The starting design is a nanobody directed at AaaT, an L-amino acid N-acetyltransferase from Psychrobacter. All structures and outcomes here are computed predictions, not measurements.

Target: MFCIRKAHSKDFADIAHIHCKSWHDAYLNLLPKSYINNKNNLSEKTKMWQELINHPDVIIWIAYDANHKSLGFIGYFTKNNSYEITTLYVLSEYHGLGIGSKLMKRSLQAILSFNINANFYLWVLEDNAPAIHFYKKFGFVCNGEKSEEDYKDTQIVDIKMIKKMKIYPTQGFE

Starting binder: QVQLQESGGGLVQPGGSLRLSCAASGTMGRRPFLGWYRQAPGKERELVASILLVDSTRYAESVEGRFTISRDNVKNTLYLQMNSLKPEDTAMYYCRDIWRGSWGQGTQVTVSS

The predicted pose of the binder on its target:
């Protein structure tokens, strides 16, 4: 049905395509249309991913089907033990097949297998309730941090969600 | 809206140095991937240096060893230290938030004997 693998350098164009199209579909009803058009340029995203895909601090997994079509991806920026999930997108026509969950599960498992002290975080649009619900299923919680951007007569608000995979001793009861 | 503002360009002789600054509006820590680009007359913009997160830097081959990109998240400023300047470094230099796709307005660097 579909498989997960780490990305390689040739995948930059597929990643850019999935990113650009899926970002548009995810935010069409959540952000101003002019903001989406301004920030969502395929040519620029392609150049960006061509730069990033071989960067040692960027880690990406791709989902693909039996015909080698790229269906979705998850991307991380990492330094030391800190891992930011920067992107998680699945082409909309392939939603509902568990691809996003498998990308999340397999990438978390893989990262923890080579870094048991990994700490994970992400930023998500405050109004993106489906995405927030999805991340909560994987143990992410809002930590109160926000990032605000004014665009014309609207305010765009991202919230930070964190997940710690290391269990620390209970200080007791307080 | 206005997100990035460059300064520090100017006229300099070959072998000279300049330091470009880019003041960012908002929190620099939310800008994980920043860079400096340049555009010489009649040419396309090209990436000169980039910084991912705090200190993961990359440089165009033509400037490696001469230019240094850095960032100060407290001052919300991105820097480009340019040493041993050559006439072929003459260009309009742009600060960019690569992740968000935002561009500054540019600052001119002219290296002339």
């Amino acid at each position: 049905m579909f498989c997960i693998r780490k990305a390689h350098s040739k995948d930059f164009a597929d990643i850019a395509h999935i990113h650009c199209k899926s970002w548009h579909d995810a935010y069409l009803n959540l952000l101003p249309k002019s903001y989406i058009n301004n920030k969502n340029n395929l040519s620029e995203k392609t150049k960006m991913w061509q730069e990033l895909i071989n960067h040692p601090d960027v880690i990406i997994w791709i989902a693909y089907d039996a015909n080698h079509k790229s269906l979705g991806f998850i991307g991380y920026f990492t330094k030391n033990n800190s891992y930011e999930i920067t992107t998680l997108y699945v082409l909309s026509e392939y939603h509902g097949l568990g691809i996003g969950s498998k990308l999340m599960k397999r990438s978390l498992q893989a990262i923890l297998s080579f870094n048991i002290n990994a700490n994970f975080y992400l930023w998500v649009l405050e109004d993106n309730a489906p995405a927030i619900h999805f991340y909560k299923k994987f143990g992410f919680v809002c930590n109160g941090e926000k990032s605000e951007e004014d665009y014309k007569d609207t305010q765009i608000v991202d919230i930070k969600m964190i997940k710690k995979m290391k269990i620390y001793p209970t200080q007791g009861f307080e | 809206q206005v997100q990035l503002q460059e300064s520090g360009g100017g006229l300099v002789q070959p072998g000279g140095s300049l330091r470009l600054s880019c003041a960012a509006s908002g929190t620099m820590g939310r800008r994980p991937f920043l860079g400096w680009y340049r555009q010489a007359p009649g040419k396309e913009r090209e990436l000169v240096a980039s910084i991912l997160l705090v200190d993961s830097t990359r440089y165009a081959e033509s400037v490696e060893g001469r230019f240094t990109i850095s960032r100060d998240n407290v001052k919300n400023t991105l820097y480009l230290q340019m040493n041993s300047l050559k006439p072929e470094d003459t260009a309009m230099y742009y600060c960019r938030d690569i992740w968000r796709g935002s561009w500054g307005q540019g600052t001119q660097v002219t290296v002339s004997s």

Residues are numbered sequentially along each chain, rather than by an antibody scheme. The binder's CDR3 sets W99 among the target's M48, W49, L52, F77, T86 and T87, while its R96 and R100 pair with target E44 and E149. CDR1 shares this largely hydrophobic patch and reaches target W123, and CDR2 lies along target H55, D57 and F77. A script chooses substitutions and applies them to the current lead, initially this design.

Problem. In the binder, D55 pairs with target K79, R58 hydrogen-bonds to the backbone of target E51 and N54, I98 touches target M48, and S102 bonds to target K39. Do D55S, R58E, I98L and S102K together help binding, hinder it, or neither?

Solution. A large predicted hindrance, with no reliable pose. Losing a salt bridge and placing like charges near target E51 and K39 could each contribute.

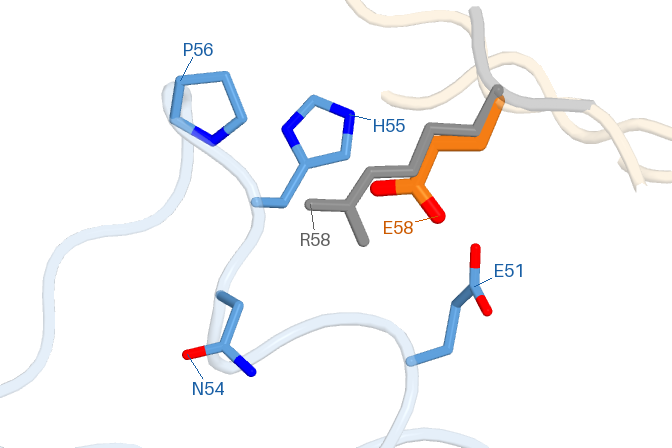
R58E overlaid on the earlier pose near target E51, N54 and H55, with the old side chain gray, the new one orange and target residues blue. Dashes in these pictures mark polar contacts in a single prediction; a bond that most other predictions lack is treated as absent in the text.

Problem. Binder G29 makes no lasting contact. Does G29N reduce affinity?

Solution. No, predicted affinity stays about level. The asparagine finds no partner either, which probably explains the tolerance.

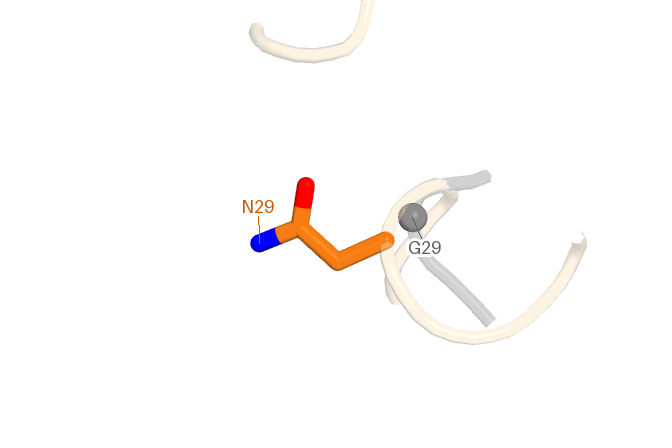
G29N, with no target residue near enough to draw.

Problem. Binder R30 rests on target W123, hydrogen-bonds to target S147 and forms a salt bridge with target D158. Is R30L expected to increase affinity?

Solution. No; a decrease is expected. Leucine loses these contacts, and binder M28 moves against the same residues. Nonpolar packing apparently cannot replace the polar bonds.

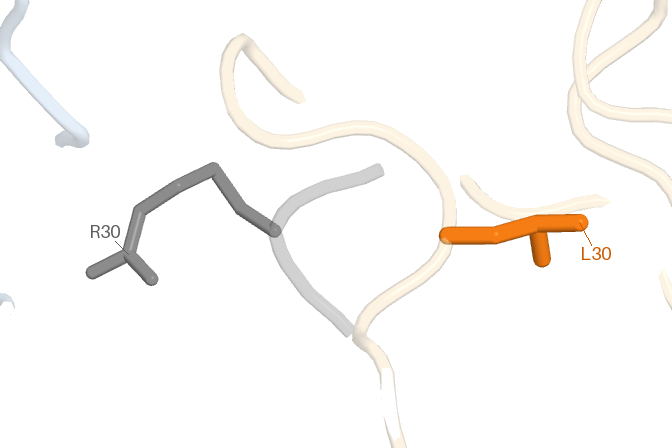
R30L, with the old binder overlaid on the new pose and no target residue close enough to show.

Problem. Binder F33 sits against target M48, E51 and L52, while binder D55, S56 and R100 bond to target K79, D57 and E149, respectively. Which binds more strongly, the current lead or a variant with F33W, D55E, S56E and R100K?

Solution. The lead, by a wide predicted margin. The variant has no dependable pose. An oversized ring or an acid beside target D57 might be responsible, but neither is isolated.

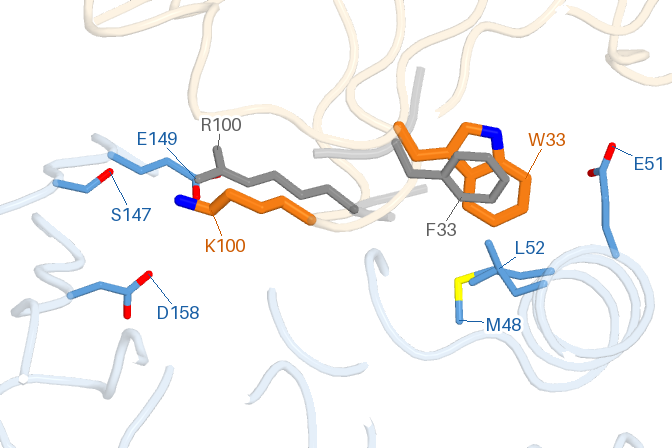
F33W and R100K, with target M48, E51, L52 and E149.

Problem. Binder G29 and V54 lack steady contacts, L53 lies on target F77 and T78, and R58 holds the target backbone and H55. Do G29E, L53G, V54E and R58K reduce binding?

Solution. Yes, modelled binding falls. The glycine only grazes target F77, the lysine hardly reaches target E51, and neither glutamate engages. Lost packing and backbone bonds are plausible causes.

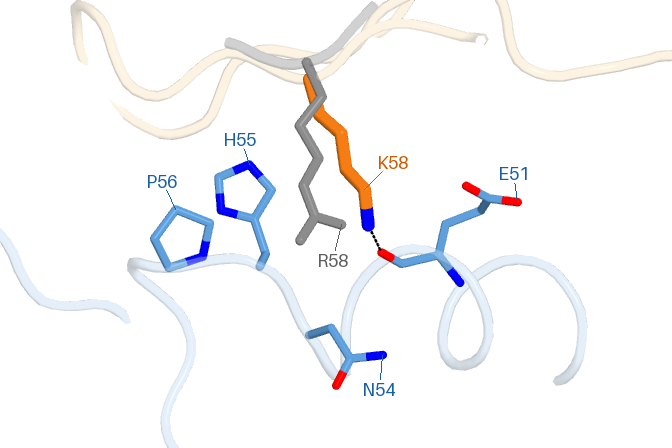
R58K beside target E51, N54 and H55.

Problem. Binder G101, in CDR3, has no steady partner. What is your verdict on G101N: help, hindrance or neither?

Solution. A predicted help, and this variant becomes the current lead. The asparagine settles against target E44, probably adding a polar surface that suits this charged edge of the site.

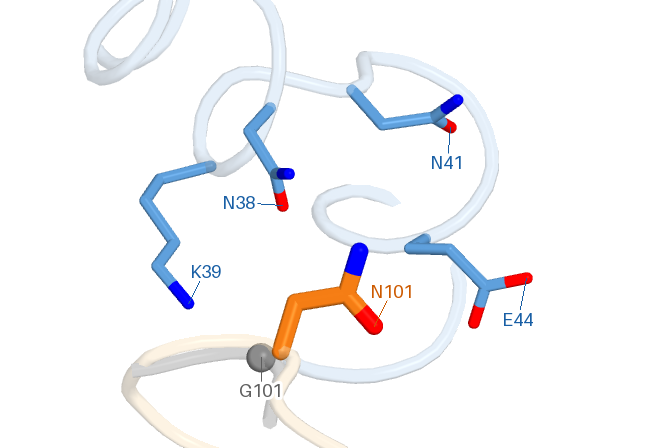
G101N among target N38, K39, N41 and E44.

Problem. Binder S56 hydrogen-bonds to target D57, and R100 now only brushes target K39 and E149. Do S56R and R100Y reduce affinity?

Solution. Yes, sharply, in the prediction. R56 lies on target H55 instead of bonding to D57, and Y100 merely skims target K39. Binder N101 also leaves target E44, so the larger groups may disturb neighboring contacts.

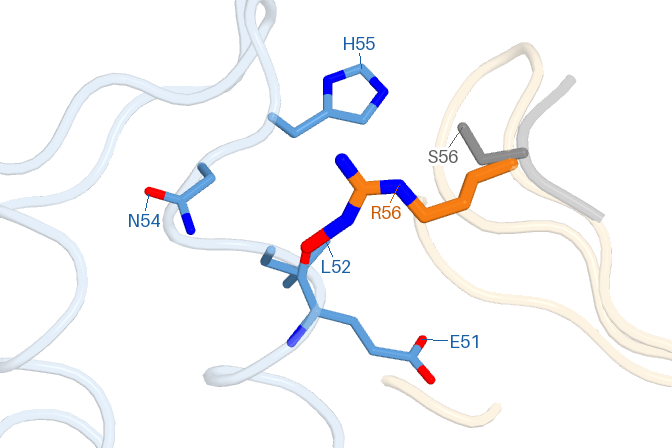
S56R near target E51, N54 and H55, with the old binder overlaid on the new pose.

Problem. In CDR1, R30 engages target W123, S147 and D158, and F33 meets target M48, E51 and L52. Are R30H and F33Y expected to increase affinity?

Solution. Yes, an increase is expected, and both pass into the current lead. Histidine keeps arginine's partners and hydrogen-bonds to target D158, which leucine could not do. Tyrosine keeps a ring on target M48 and L52. Either or both may supply the gain.

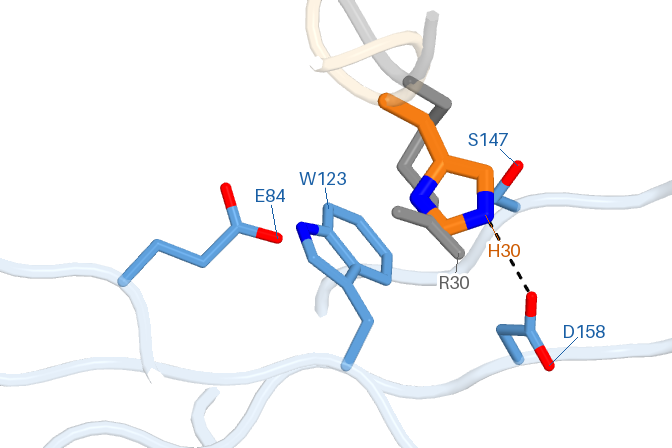
R30H with target W123, S147 and D158.

Problem. Binder L52 contacts target H55, D57 and F77, and binder D55 leans on target K79. How does a variant with L52T and D55E rank against the current lead?

Solution. The lead is predicted to bind more strongly. E55 forms a salt bridge with target K79, but T52 no longer reaches target D57. Poorer packing may outweigh the charge pair.

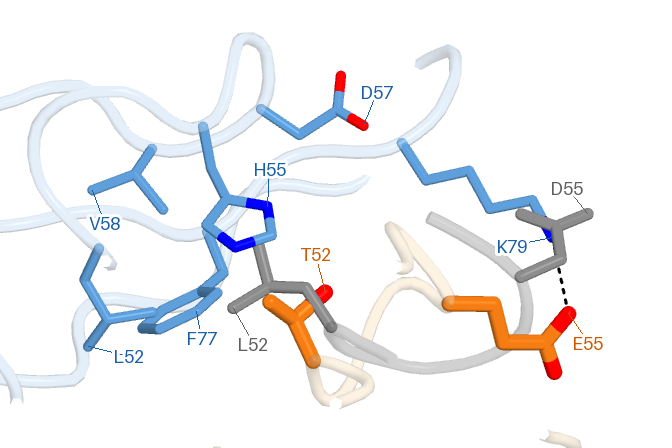
L52T and D55E with target H55, D57, F77 and K79.

Problem. Binder Y33 covers target M48 and L52, while the binder's own L52 spans target H55, D57 and F77. Do Y33H and L52I reduce binding?

Solution. Yes, computed binding drops steeply. Histidine trades target M48 for F77, and isoleucine loses target D57. A smaller, more polar ring and a differently branched chain may fit poorly despite their similarity to the originals.

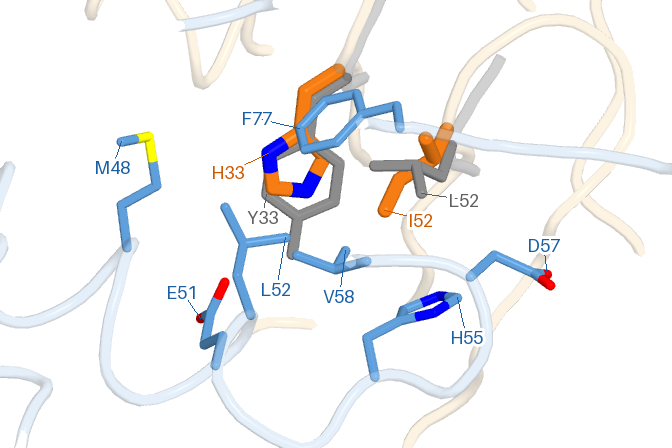
L52I and Y33H near target M48, L52, H55, D57 and F77.

Problem. Binder P32 touches target F77, and R100 lightly brushes target K39, E149 and D158. Are P32I and R100Y a help, a hindrance or neither?

Solution. A hindrance, the model predicts. Isoleucine adds contact with target T86, but tyrosine only grazes target K39, and CDR2 loses some packing. R100Y features in another weaker variant, so losing positive charge near the target's acids is a suspect, though unproven.

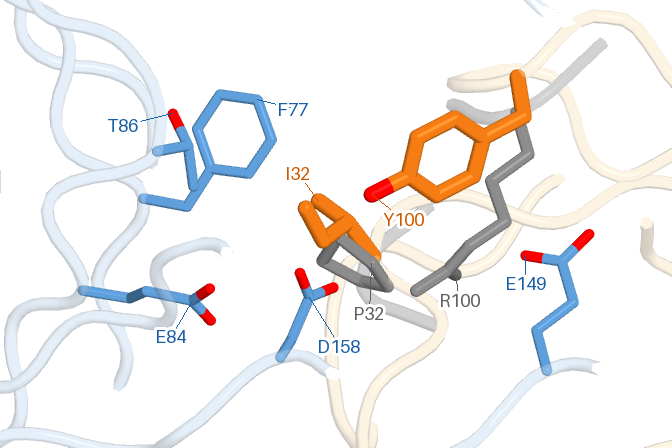
P32I and R100Y with target F77, T86, E149 and D158.

Problem. Binder L53 rests on target F77 and T78, S56 and S102 bond to target D57 and K39, and R100 hovers near target E149. Do L53Y, S56E, R100N and S102E reduce affinity?

Solution. Yes, predicted affinity falls greatly. Y53 gains a hydrogen bond to target E84, and E102 a salt bridge to target K39. However, E56 approaches target D57 and E102 approaches target E149, while N100 removes a positive charge. Repulsion may overwhelm the new bonds.

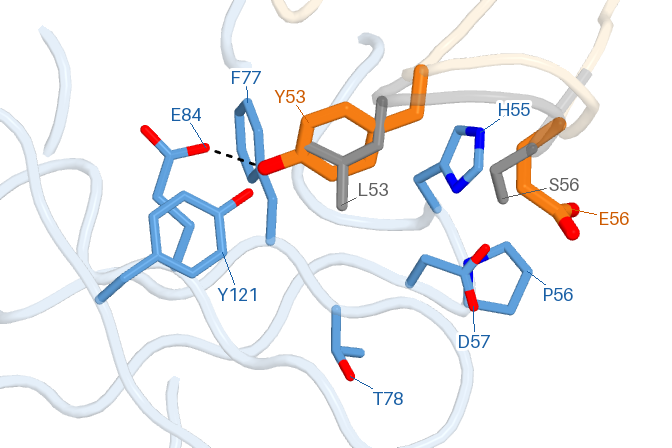
L53Y and S56E near target H55, D57, F77 and E84.

Problem. Binder G26, in CDR1, has no regular contact. Is G26Y expected to increase affinity?

Solution. No; essentially no change is expected, and the lead stays. The ring lies on target E149, which also pairs with binder R31. The contacts do not explain why these additions bring no gain.

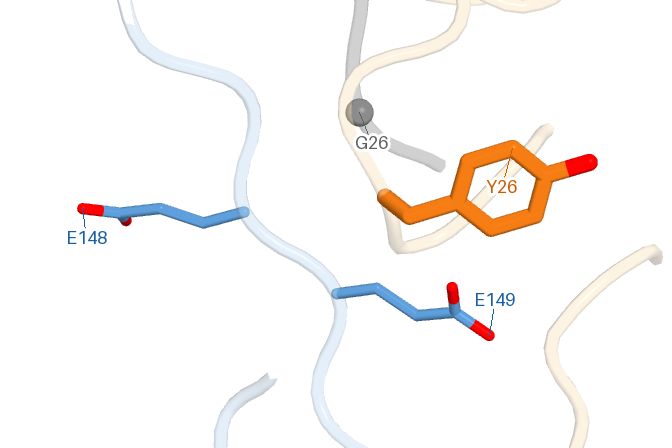
G26Y beside target E148 and E149.

Problem. Binder V54, in CDR2, makes no consistent contact. Which binds more strongly, V54S or the current lead?

Solution. Neither; they look equivalent in the model, so the lead stands. Serine hydrogen-bonds to target D57, while binder S56 switches from that residue to target H55. This resembles an exchange of bonds with little net benefit.

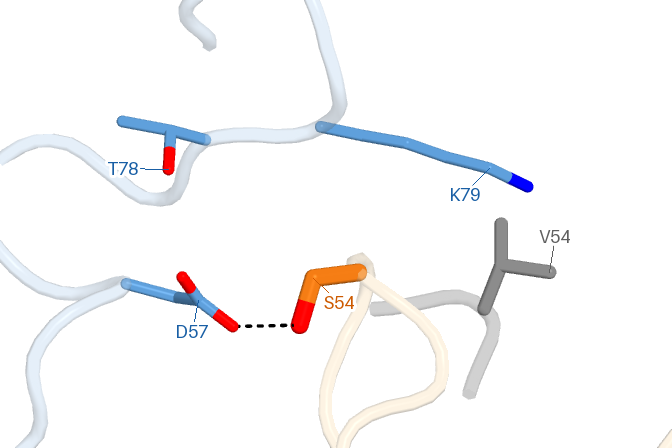
V54S near target D57, T78 and K79, with the old binder overlaid on the new pose.

Problem. Binder L52 fits against target H55, D57 and F77. Does L52A reduce binding?

Solution. Yes, predicted binding weakens. Alanine retains only target F77. This single substitution suggests that leucine's reach matters, consistent with the threonine and isoleucine variants.

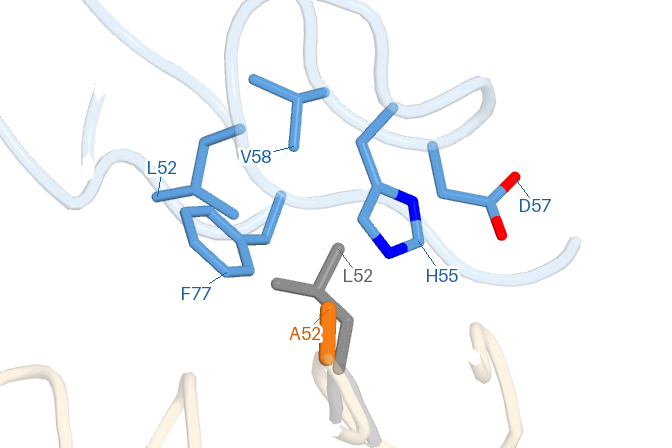
L52A with target H55, D57 and F77.

Problem. Binder G26, M28 and V54 have no steady partners, and P32 contacts target F77. What is your verdict on G26Y, M28R, P32I and V54S together?

Solution. A predicted help, and the current lead takes them all. Y26 meets target E149, R28 skims target W123 and S147, I32 covers target F77 and T86, and S54 bonds to target D57. Framework Q3 also bonds to target E149. Since G26Y and V54S are neutral alone, the gain may come from M28R, P32I or the combination.

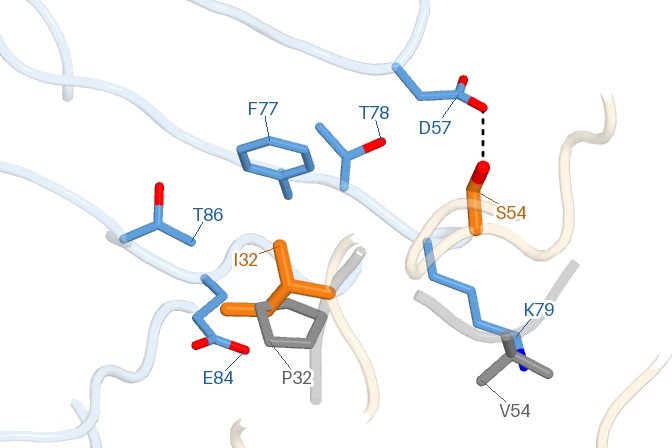
P32I and V54S with target D57, F77 and T86.

Problem. Binder Y33 lies on target M48 and L52. Does Y33K reduce affinity?

Solution. Yes, the predicted loss is large. Lysine forms a salt bridge with target E51 but abandons the ring's contacts, and binder I98 also loses target M48. A charge pair seems a poor trade for covering this hydrophobic surface.

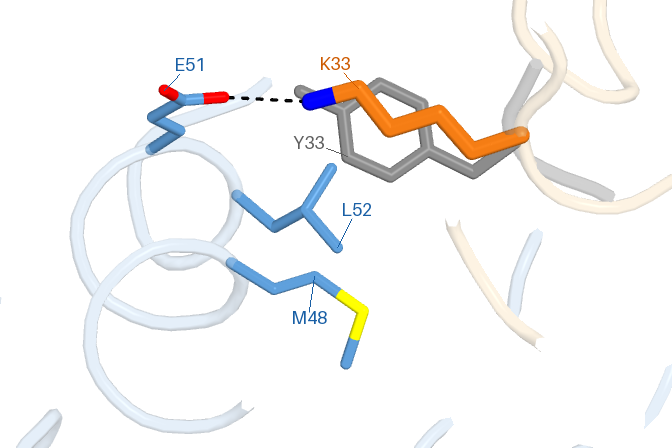
Y33K with target M48, E51 and L52.

The best design carries G26Y, M28R, R30H, P32I, F33Y, V54S and G101N. It has a confidently modelled interface and is predicted to bind far better than the start.

Final binder: QVQLQESGGGLVQPGGSLRLSCAASYTRGHRIYLGWYRQAPGKERELVASILLSDSTRYAESVEGRFTISRDNVKNTLYLQMNSLKPEDTAMYYCRDIWRNSWGQGTQVTVSS

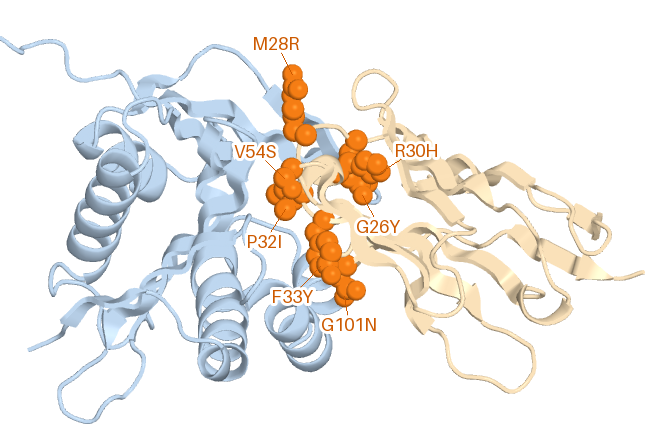
The final complex, with the target pale blue, the binder pale orange and side chains that differ from the start as orange spheres.

The predictions favor hydrophobic cover for the target's M48, L52 and F77. In the binder, that means phenylalanine or tyrosine at 33 and leucine at 52, supported by I32, L53, I98 and W99, although the tryptophan is never varied.

Around this core, they favor matched polar groups: asparagine at binder position 101 beside target E44, and serines at 54, 56 and 102 for target D57, H55 and K39. The lead also keeps binder D55 paired with target K79, R58 on the target backbone, and R96 and R100 opposite target E44 and E149. Binder position 30 seems to prefer a hydrogen-bond donor, though H30 is not a steady contact in the final model.

The predictions argue against shortening binder L52 or putting lysine at 33 and, less certainly, against acids near target D57 and E149 or tyrosine at binder position 100. A new salt bridge appears to be worth little if it costs packing or brings like charges together.